# Mutating a nanobody against a HigA antitoxin

The target is a bacterial addiction module antidote protein of the HigA family.

Target sequence: MPMKNSPHPGGFVLRQCIQPLGLTITDAAAALGVTRTTLSELVNEKRGVSPEMAVRLSKVFGGSAETWLVQQAHYDLAQVQADRIKLKRLVLTERQGD

Starting nanobody, numbered sequentially: QVQLQESGGGLVQAGGSLRLSCAASGTTSSIQLRGWYRQAPGKERELVAGISIDGTAFYADSVKSRFTISRDNAKNTVYLQMNSLKPEDTAVYYCAAKLGAYSSKAYWGQGTQVTVSS

In silico complex, binder last:
């Protein structure tokens, strides 16, 4: 289920897509059709991959948009401290009077 | 596993045009992104233009509207049409190819000299 090490997709974009080509953030942002600030926030892990960004990443760098979104979802789930969420299961009682 | 060969460089006067070609051979089916870079003496290599497998093109600001990247998939070749050339465009031009997002593999050509005289 959740992986202990689920890296933020922004770091993956930087290391696997941008750096091997020697692209600046400005050049990569132009390739993606976004502002430099938007891409900078993504690669610095201040912003997640939205569905629109996932499509842009898939068109320029490859992978499917779904794969980019799943990577983001894995990261988001890993930030949740599930053991600190205490819930009671709803127990439905039979209707009285029948 | 990918080989890239540039051609089309040369000497041209300012205001002139050149068309560069980059033929890819080898295991080309995994290439996702093709591009052109240039390096002038004493400067770092910089992006000029790129084109993704779906045909989306992008350009450095310094060449926007003057240069056009295109491709011929049947020949595994990308082109750079360079118009309105300036002395500042003088550099060695390299083509590059990047595999998909889940590989750090990038391939580079040997380079072709473009010299723009005033």
């Amino acid at each position: 289920m959740p992986m202990k090490n689920s890296p933020h997709p922004g770091g993956f974009v930087l290391r696997q897509c941008i750096q091997p080509l020697g692209l600046t953030i400005t050049d990569a942002a132009a390739a993606l059709g976004v502002t430099r600030t938007t891409l900078s926030e993504l690669v610095n892990e201040k912003r997640g991959v939205s569905p629109e960004m996932a499509v842009r990443l898939s068109k320029v760098f490859g992978g499917s948009a779904e794969t980019w979104l799943v990577q983001q979802a894995h990261y988001d789930l890993a930030q949740v401290q599930a053991d600190r969420i205490k819930l009671k299961r709803l127990v439905l009682t039979e209707r009285q009077g029948d | 596993q990918v080989q890239l060969q540039e051609s089309g460089g040369g000497l041209v006067q300012a205001g002139g045009s050149l068309r560069l070609s980059c033929a890819a051979s080898g295991t080309t089916s995994s290439i996702q992104l093709r591009g052109w870079y240039r390096q002038a003496p004493g400067k770092e290599r910089e992006l000029v233009a790129g084109i993704s497998i779906d045909g989306t093109a992008f350009y450095a600001d310094s060449v926007k509207s003057r240069f056009t990247i295109s491709r011929d998939n049947a020949k595994n070749t990308v082109y750079l049409q360079m118009n309105s050339l300036k002395p500042e465009d003088t550099a060695v031009y390299y083509c590059a190819a990047k595999l998909g997002a889940y590989s750090s593999k990038a391939y580079w050509g040997q380079g072709t000299q473009v010299t723009v005289s005033s």

All structures and binding effects here are computed, and none is measured.

## The CDR loops and target Gln16, Leu21 and Phe61

Round 1 makes T56V/S104G. Binder Thr56 in CDR2 has no steady contact, and Ser104 in CDR3 grazes target Gln16 and Pro20. As a variant of the starting design, T56V/S104G is predicted to be a stronger binder, and it becomes the best design so far. Val56 brushes target Ala31, Lys59 and Val60, while the Gly104 backbone hydrogen-bonds to Gln16. Added nonpolar contact or a more pliable backbone could be responsible.

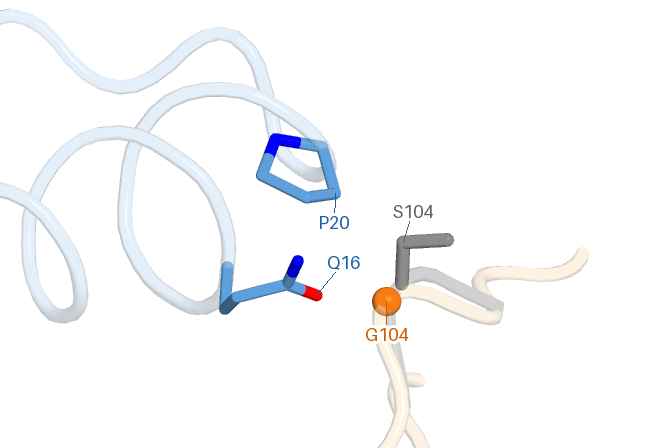
S104G beside target Gln16 and Pro20, with the old side chain gray, the new orange and target residues blue. Only one of the repeated predictions is pictured each time, with dashes for its possible hydrogen bonds; some don't hold up in repeat predictions, and the text doesn't count them.

Round 2 makes L33Q/V56P. Binder Leu33 in CDR1 rests against target Leu21 and Phe61, and Val56 lightly meets Ala31, Lys59 and Val60. Of the two, the best design so far and this variant, the better predicted binder is by far the former. The variant cannot be placed reliably. Glutamine may suit the hydrophobic patch poorly, or proline may distort CDR2.

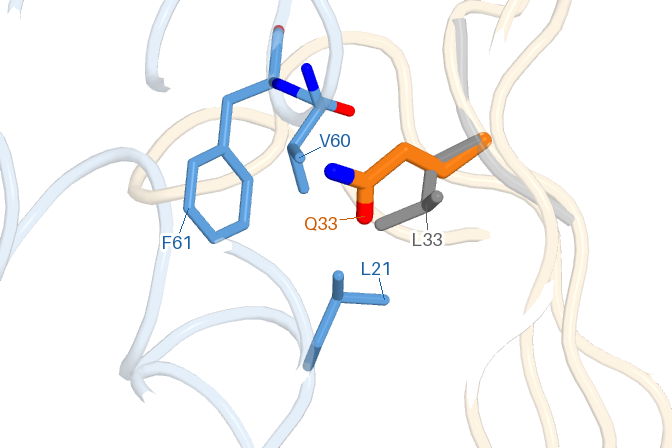
L33Q, overlaid on the earlier design's pose, with target Leu21, Val60 and Phe61.

Round 3 makes K98L. Binder Lys98 in CDR3 hydrogen-bonds to the backbone of target Gln16 and lies against Pro20 and Leu21. With this mutation, predicted affinity falls. Leu98 keeps only Leu21, although binder Gln32 gains contact with target Phe61. The likely cost is the bond to Gln16, which a leucine side chain cannot make and nothing here replaces.

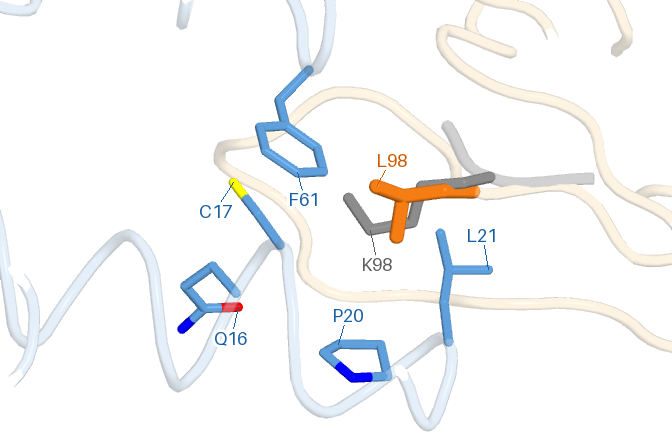
K98L with target Gln16, Cys17, Pro20, Leu21 and Phe61.

Round 4 makes G100M, at a CDR3 glycine that just reaches target Phe61. Computed affinity after G100M stands far below that of the best design so far. No dependable pose emerges, perhaps because the loop has no room for so long a side chain.

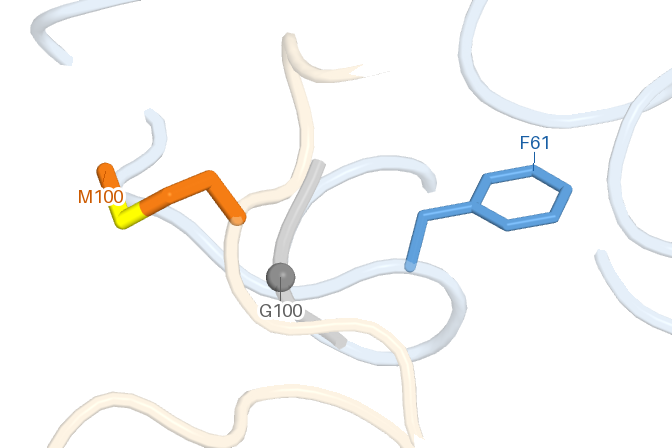
G100M beside target Phe61.

## CDR3 and its neighbouring loops

Round 5 makes K98L/Y102F. Binder Lys98 holds target Gln16, Pro20 and Leu21, while Tyr102 sits against Phe12, Gly63 and Thr67. This variant is predicted to be a weaker binder than the best design so far. Leu98 contacts target Cys17, Pro20 and Leu21, and Phe102 contacts Phe12, Thr67 and Trp68. Nonpolar contact apparently fails to repay the missing Gln16 bond. Since K98L loses alone too, the effect of Y102F is unclear.

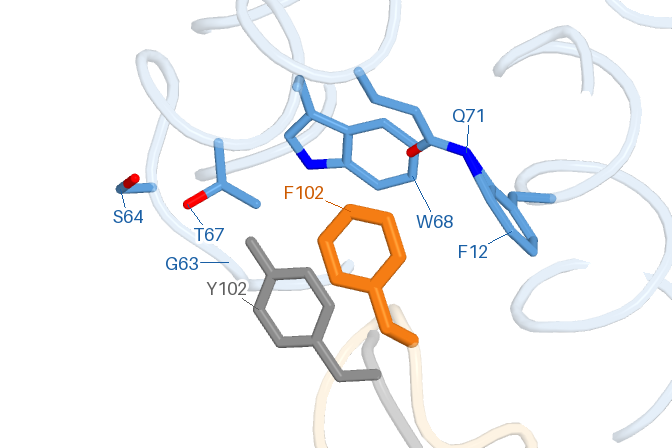
Y102F among target Phe12, Gly63, Ser64, Thr67, Trp68 and Gln71.

Round 6 makes S52D/G104S. Binder Ser52 in CDR2 hydrogen-bonds to the backbone of target Lys59 and touches Val60, and the Gly104 backbone bonds to Gln16. The best design so far is much the better binder in the model, and the variant has no trustworthy pose. The starting design accommodates Ser104, so suspicion falls on Asp52, whose carboxylate cannot donate a hydrogen bond to a backbone carbonyl.

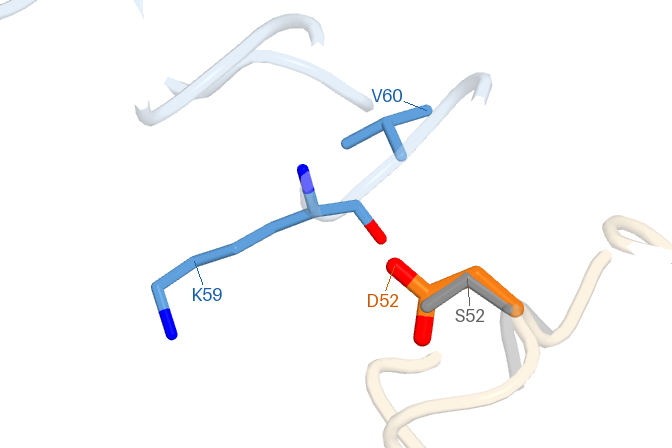
S52D, overlaid on the earlier design's pose, with target Lys59 and Val60.

Round 7 makes L99I/Y102T in CDR3. Binder Leu99 skims target Phe61, and Tyr102 covers Phe12, Gly63 and Thr67. Predicted affinity drops steeply, and the binding mode becomes uncertain. Threonine may be too short to replace the aromatic ring, or the two beta-branched residues may reshape the loop.

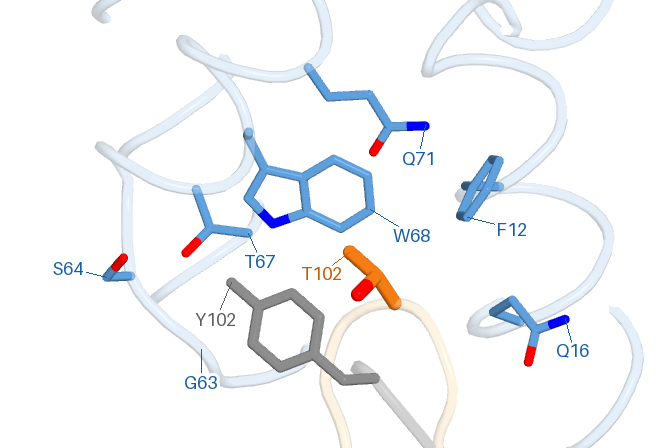
Y102T with target Phe12, Gln16, Gly63, Ser64, Thr67, Trp68 and Gln71.

Round 8 makes A101P. Binder Ala101 in CDR3 shares a backbone-to-backbone hydrogen bond with target Phe61 and touches Gly62 and Trp68. Modelled affinity stands above that of the best design so far, and A101P is carried forward. Pro101 gives up the Phe61 bond but nestles against Gly62, Gly63 and Trp68. Its backbone bonds to target Gln16, while binder Gly104 stops doing so. The ring plausibly fills this surface and stiffens the loop.

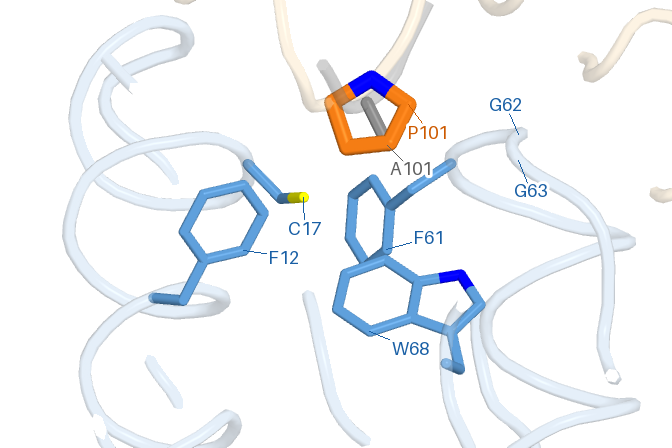
A101P with target Phe12, Cys17, Phe61, Gly62, Gly63 and Trp68.

Round 9 makes R34M/S103E. Binder Arg34 in CDR1 has no steady contact, and Ser103 in CDR3 grazes target Gln16. The variant is predicted to be a stronger binder and becomes the best design so far. Met34 likewise makes no steady contact, and Glu103 still only grazes Gln16. Elsewhere, binder Gln32 gains hydrogen bonds to the backbones of target Lys59 and Val60 and leans on Val60, while binder Asp54 loosens from Lys59 and Tyr102 leaves target Thr67. The benefit seems indirect and cannot be assigned to either mutation.

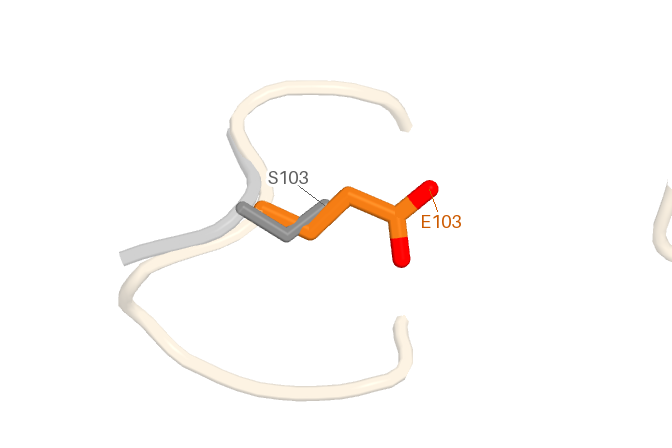
S103E, with no target residue near enough to be drawn.

## The loops facing target Lys59 to Gly62

Round 10 makes Q32W/D54G. Binder Gln32 in CDR1 bonds to the backbones of target Lys59 and Val60 and lies along Val60, Phe61 and Gly62. Asp54 in CDR2 only brushes Lys59. Of the two designs, the best so far is predicted to bind far better, and the variant's placement is unreliable. Replacing a hydrogen-bonding amide with a bulky indole is the likelier cause, though Gly54 may also loosen CDR2.

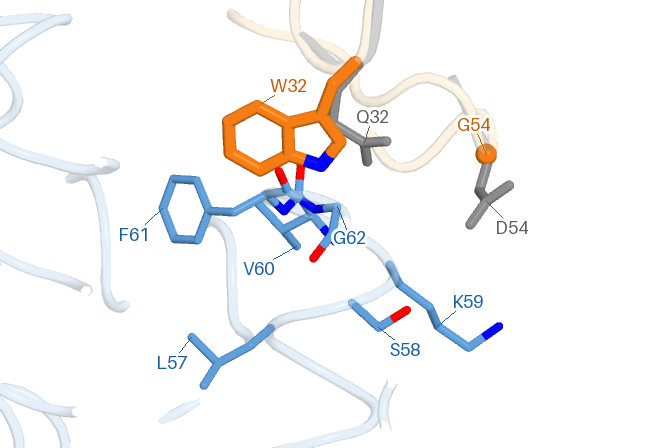
Q32W/D54G, overlaid on the earlier design's pose, with target Leu57 through Gly62.

Round 11 makes I53L/K98L. Binder Ile53 in CDR2 has no steady contact, while Lys98 bonds to target Gln16 and touches Pro20 and Leu21. Predicted affinity holds about steady, so the best design so far stays. Leu53 remains uninvolved, and Leu98 contacts target Cys17 and Leu21. This time the backbone of binder Tyr102 picks up a hydrogen bond to Gln16, which may offset the loss of lysine.

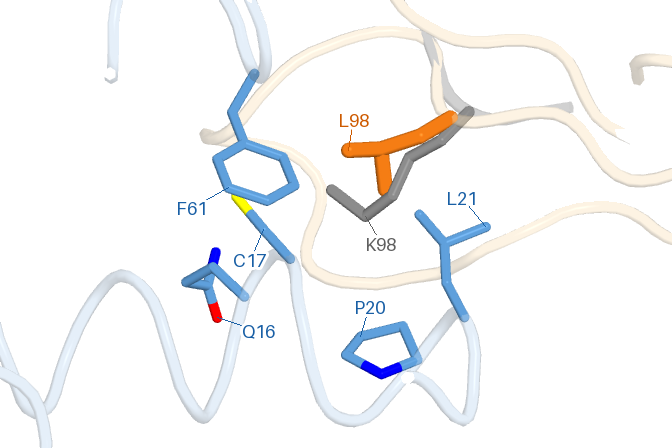
K98L with target Gln16, Cys17, Pro20, Leu21 and Phe61.

Round 12 makes L33W/P101T. Binder Leu33 now rests on target Val60 and Phe61, and Pro101 on Gly62 and Trp68. Computed affinity stands far below that of the best design so far. The nanobody adopts a different pose, with Trp33 bonding to the backbone of target Pro20 and touching Leu21 and Gly22, and Thr101 just reaching Thr24. Tryptophan may be too large for the original site, but threonine could share the blame.

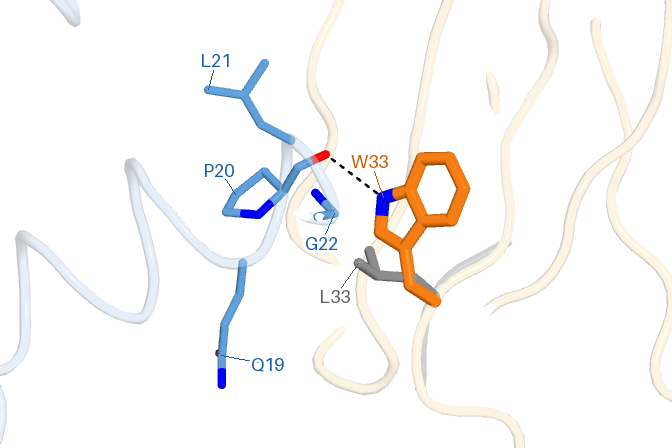
L33W, with the old binder overlaid on the new pose, beside target Gln19, Pro20, Leu21 and Gly22.

Round 13 makes V56L, where binder Val56 lightly meets target Ala31, Lys59 and Val60. The variant is predicted to be about as effective a binder as the best design so far, and is not kept. Leu56 brushes Ala31 and Val60, while binder Ser52 loses its Lys59 bond and Val60 contact. This edge appears to accept either aliphatic residue, and the Ser52 bond looks dispensable here.

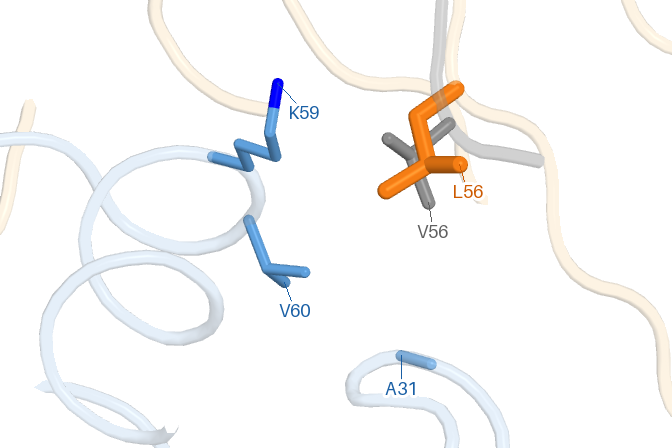
V56L with target Ala31, Lys59 and Val60.

Round 14 makes D54S/A57K in CDR2. Binder Asp54 grazes target Lys59, and Ala57 has no steady contact. Neither this variant nor the best design so far is the clearly better predicted binder, so nothing changes. Ser54 bonds to the Lys59 backbone, and Lys57 finds no steady partner. Binder Leu33 and Val56 also settle against target Leu21 and Val60, respectively. These added contacts do not explain the level result.

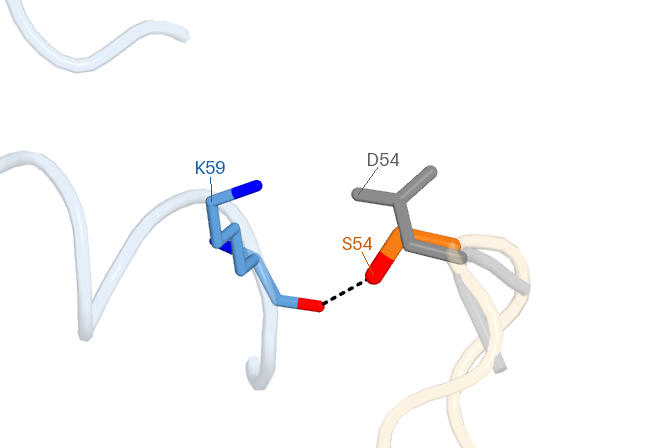
D54S beside target Lys59.

## CDR3 and the CDR2 edge

Round 15 makes K98L/G100S. Binder Lys98 engages target Gln16, Pro20 and Leu21, and Gly100 skims Phe61. Modelled affinity is roughly unchanged, and the variant is set aside. Leu98 touches Cys17 and Leu21, and the binder's Tyr102 backbone again bonds to Gln16, possibly compensating. Ser100 still skims Phe61, suggesting that a small side chain fits. Binder Gln32 gains a bond to the backbone of target Ser58, Pro101 gains Phe61, and Leu33 loses Val60.

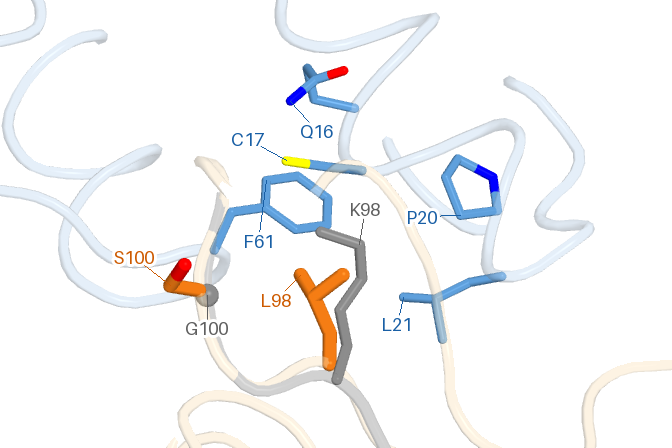
K98L/G100S with target Gln16, Cys17, Pro20, Leu21 and Phe61.

Round 16 makes D54E/P101A. Binder Asp54 brushes target Lys59, and Pro101 lies against Gly62 and Trp68. Predicted affinity stands about level with that of the best design so far, which is retained. Glu54 forms a salt bridge with Lys59, and binder Val56 closes on target Val60. Ala101 regains the Phe61 backbone bond and keeps Gly62 but not Trp68. These gains may balance the loss of proline.

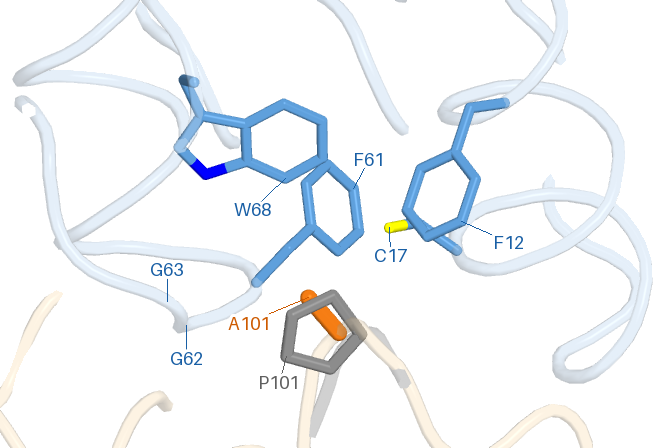
P101A with target Phe12, Cys17, Phe61, Gly62, Gly63 and Trp68.

## The whole interface

The best design overall comes from round 9 and carries R34M/T56V/A101P/S103E/S104G. It has a confidently modelled interface and is predicted to bind far better than the start.

Final sequence: QVQLQESGGGLVQAGGSLRLSCAASGTTSSIQLMGWYRQAPGKERELVAGISIDGVAFYADSVKSRFTISRDNAKNTVYLQMNSLKPEDTAVYYCAAKLGPYEGKAYWGQGTQVTVSS

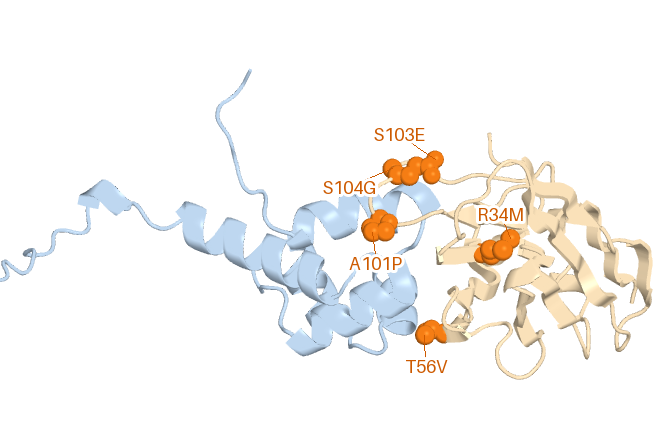
The final complex, target pale blue and binder pale orange, with side chains that differ from the start as orange spheres.

The predictions favor nonpolar cover for target Pro20, Leu21, Val60 and Phe61, supplied by binder Leu33, Ala106 and framework Tyr37 and Trp108. Framework Leu47 extends the interface to target Leu23 and Asp27, and CDR2 Phe58 to Ala31. They also favor hydrogen bonds to the target's backbone: binder Gln32 to Lys59 and Val60, Ser52 to Lys59, Tyr37 to Leu21, and Lys98 to Gln16. Leucine at 98 breaks even only in variants where another bond to Gln16 appears.

In CDR3, the preferred pattern is glycine or serine at 100, proline or perhaps alanine at 101 against target Gly62, and an aromatic ring at 102 against Phe12. Binder position 54 accepts small polar or acidic residues, and 56 accepts valine or leucine.

Methionine at binder position 100 is the clearest thing to avoid. Tryptophan at 32 or 33, glutamine at 33, aspartate at 52, proline at 56 and threonine at 102 also look risky, though each is tested only alongside another mutation.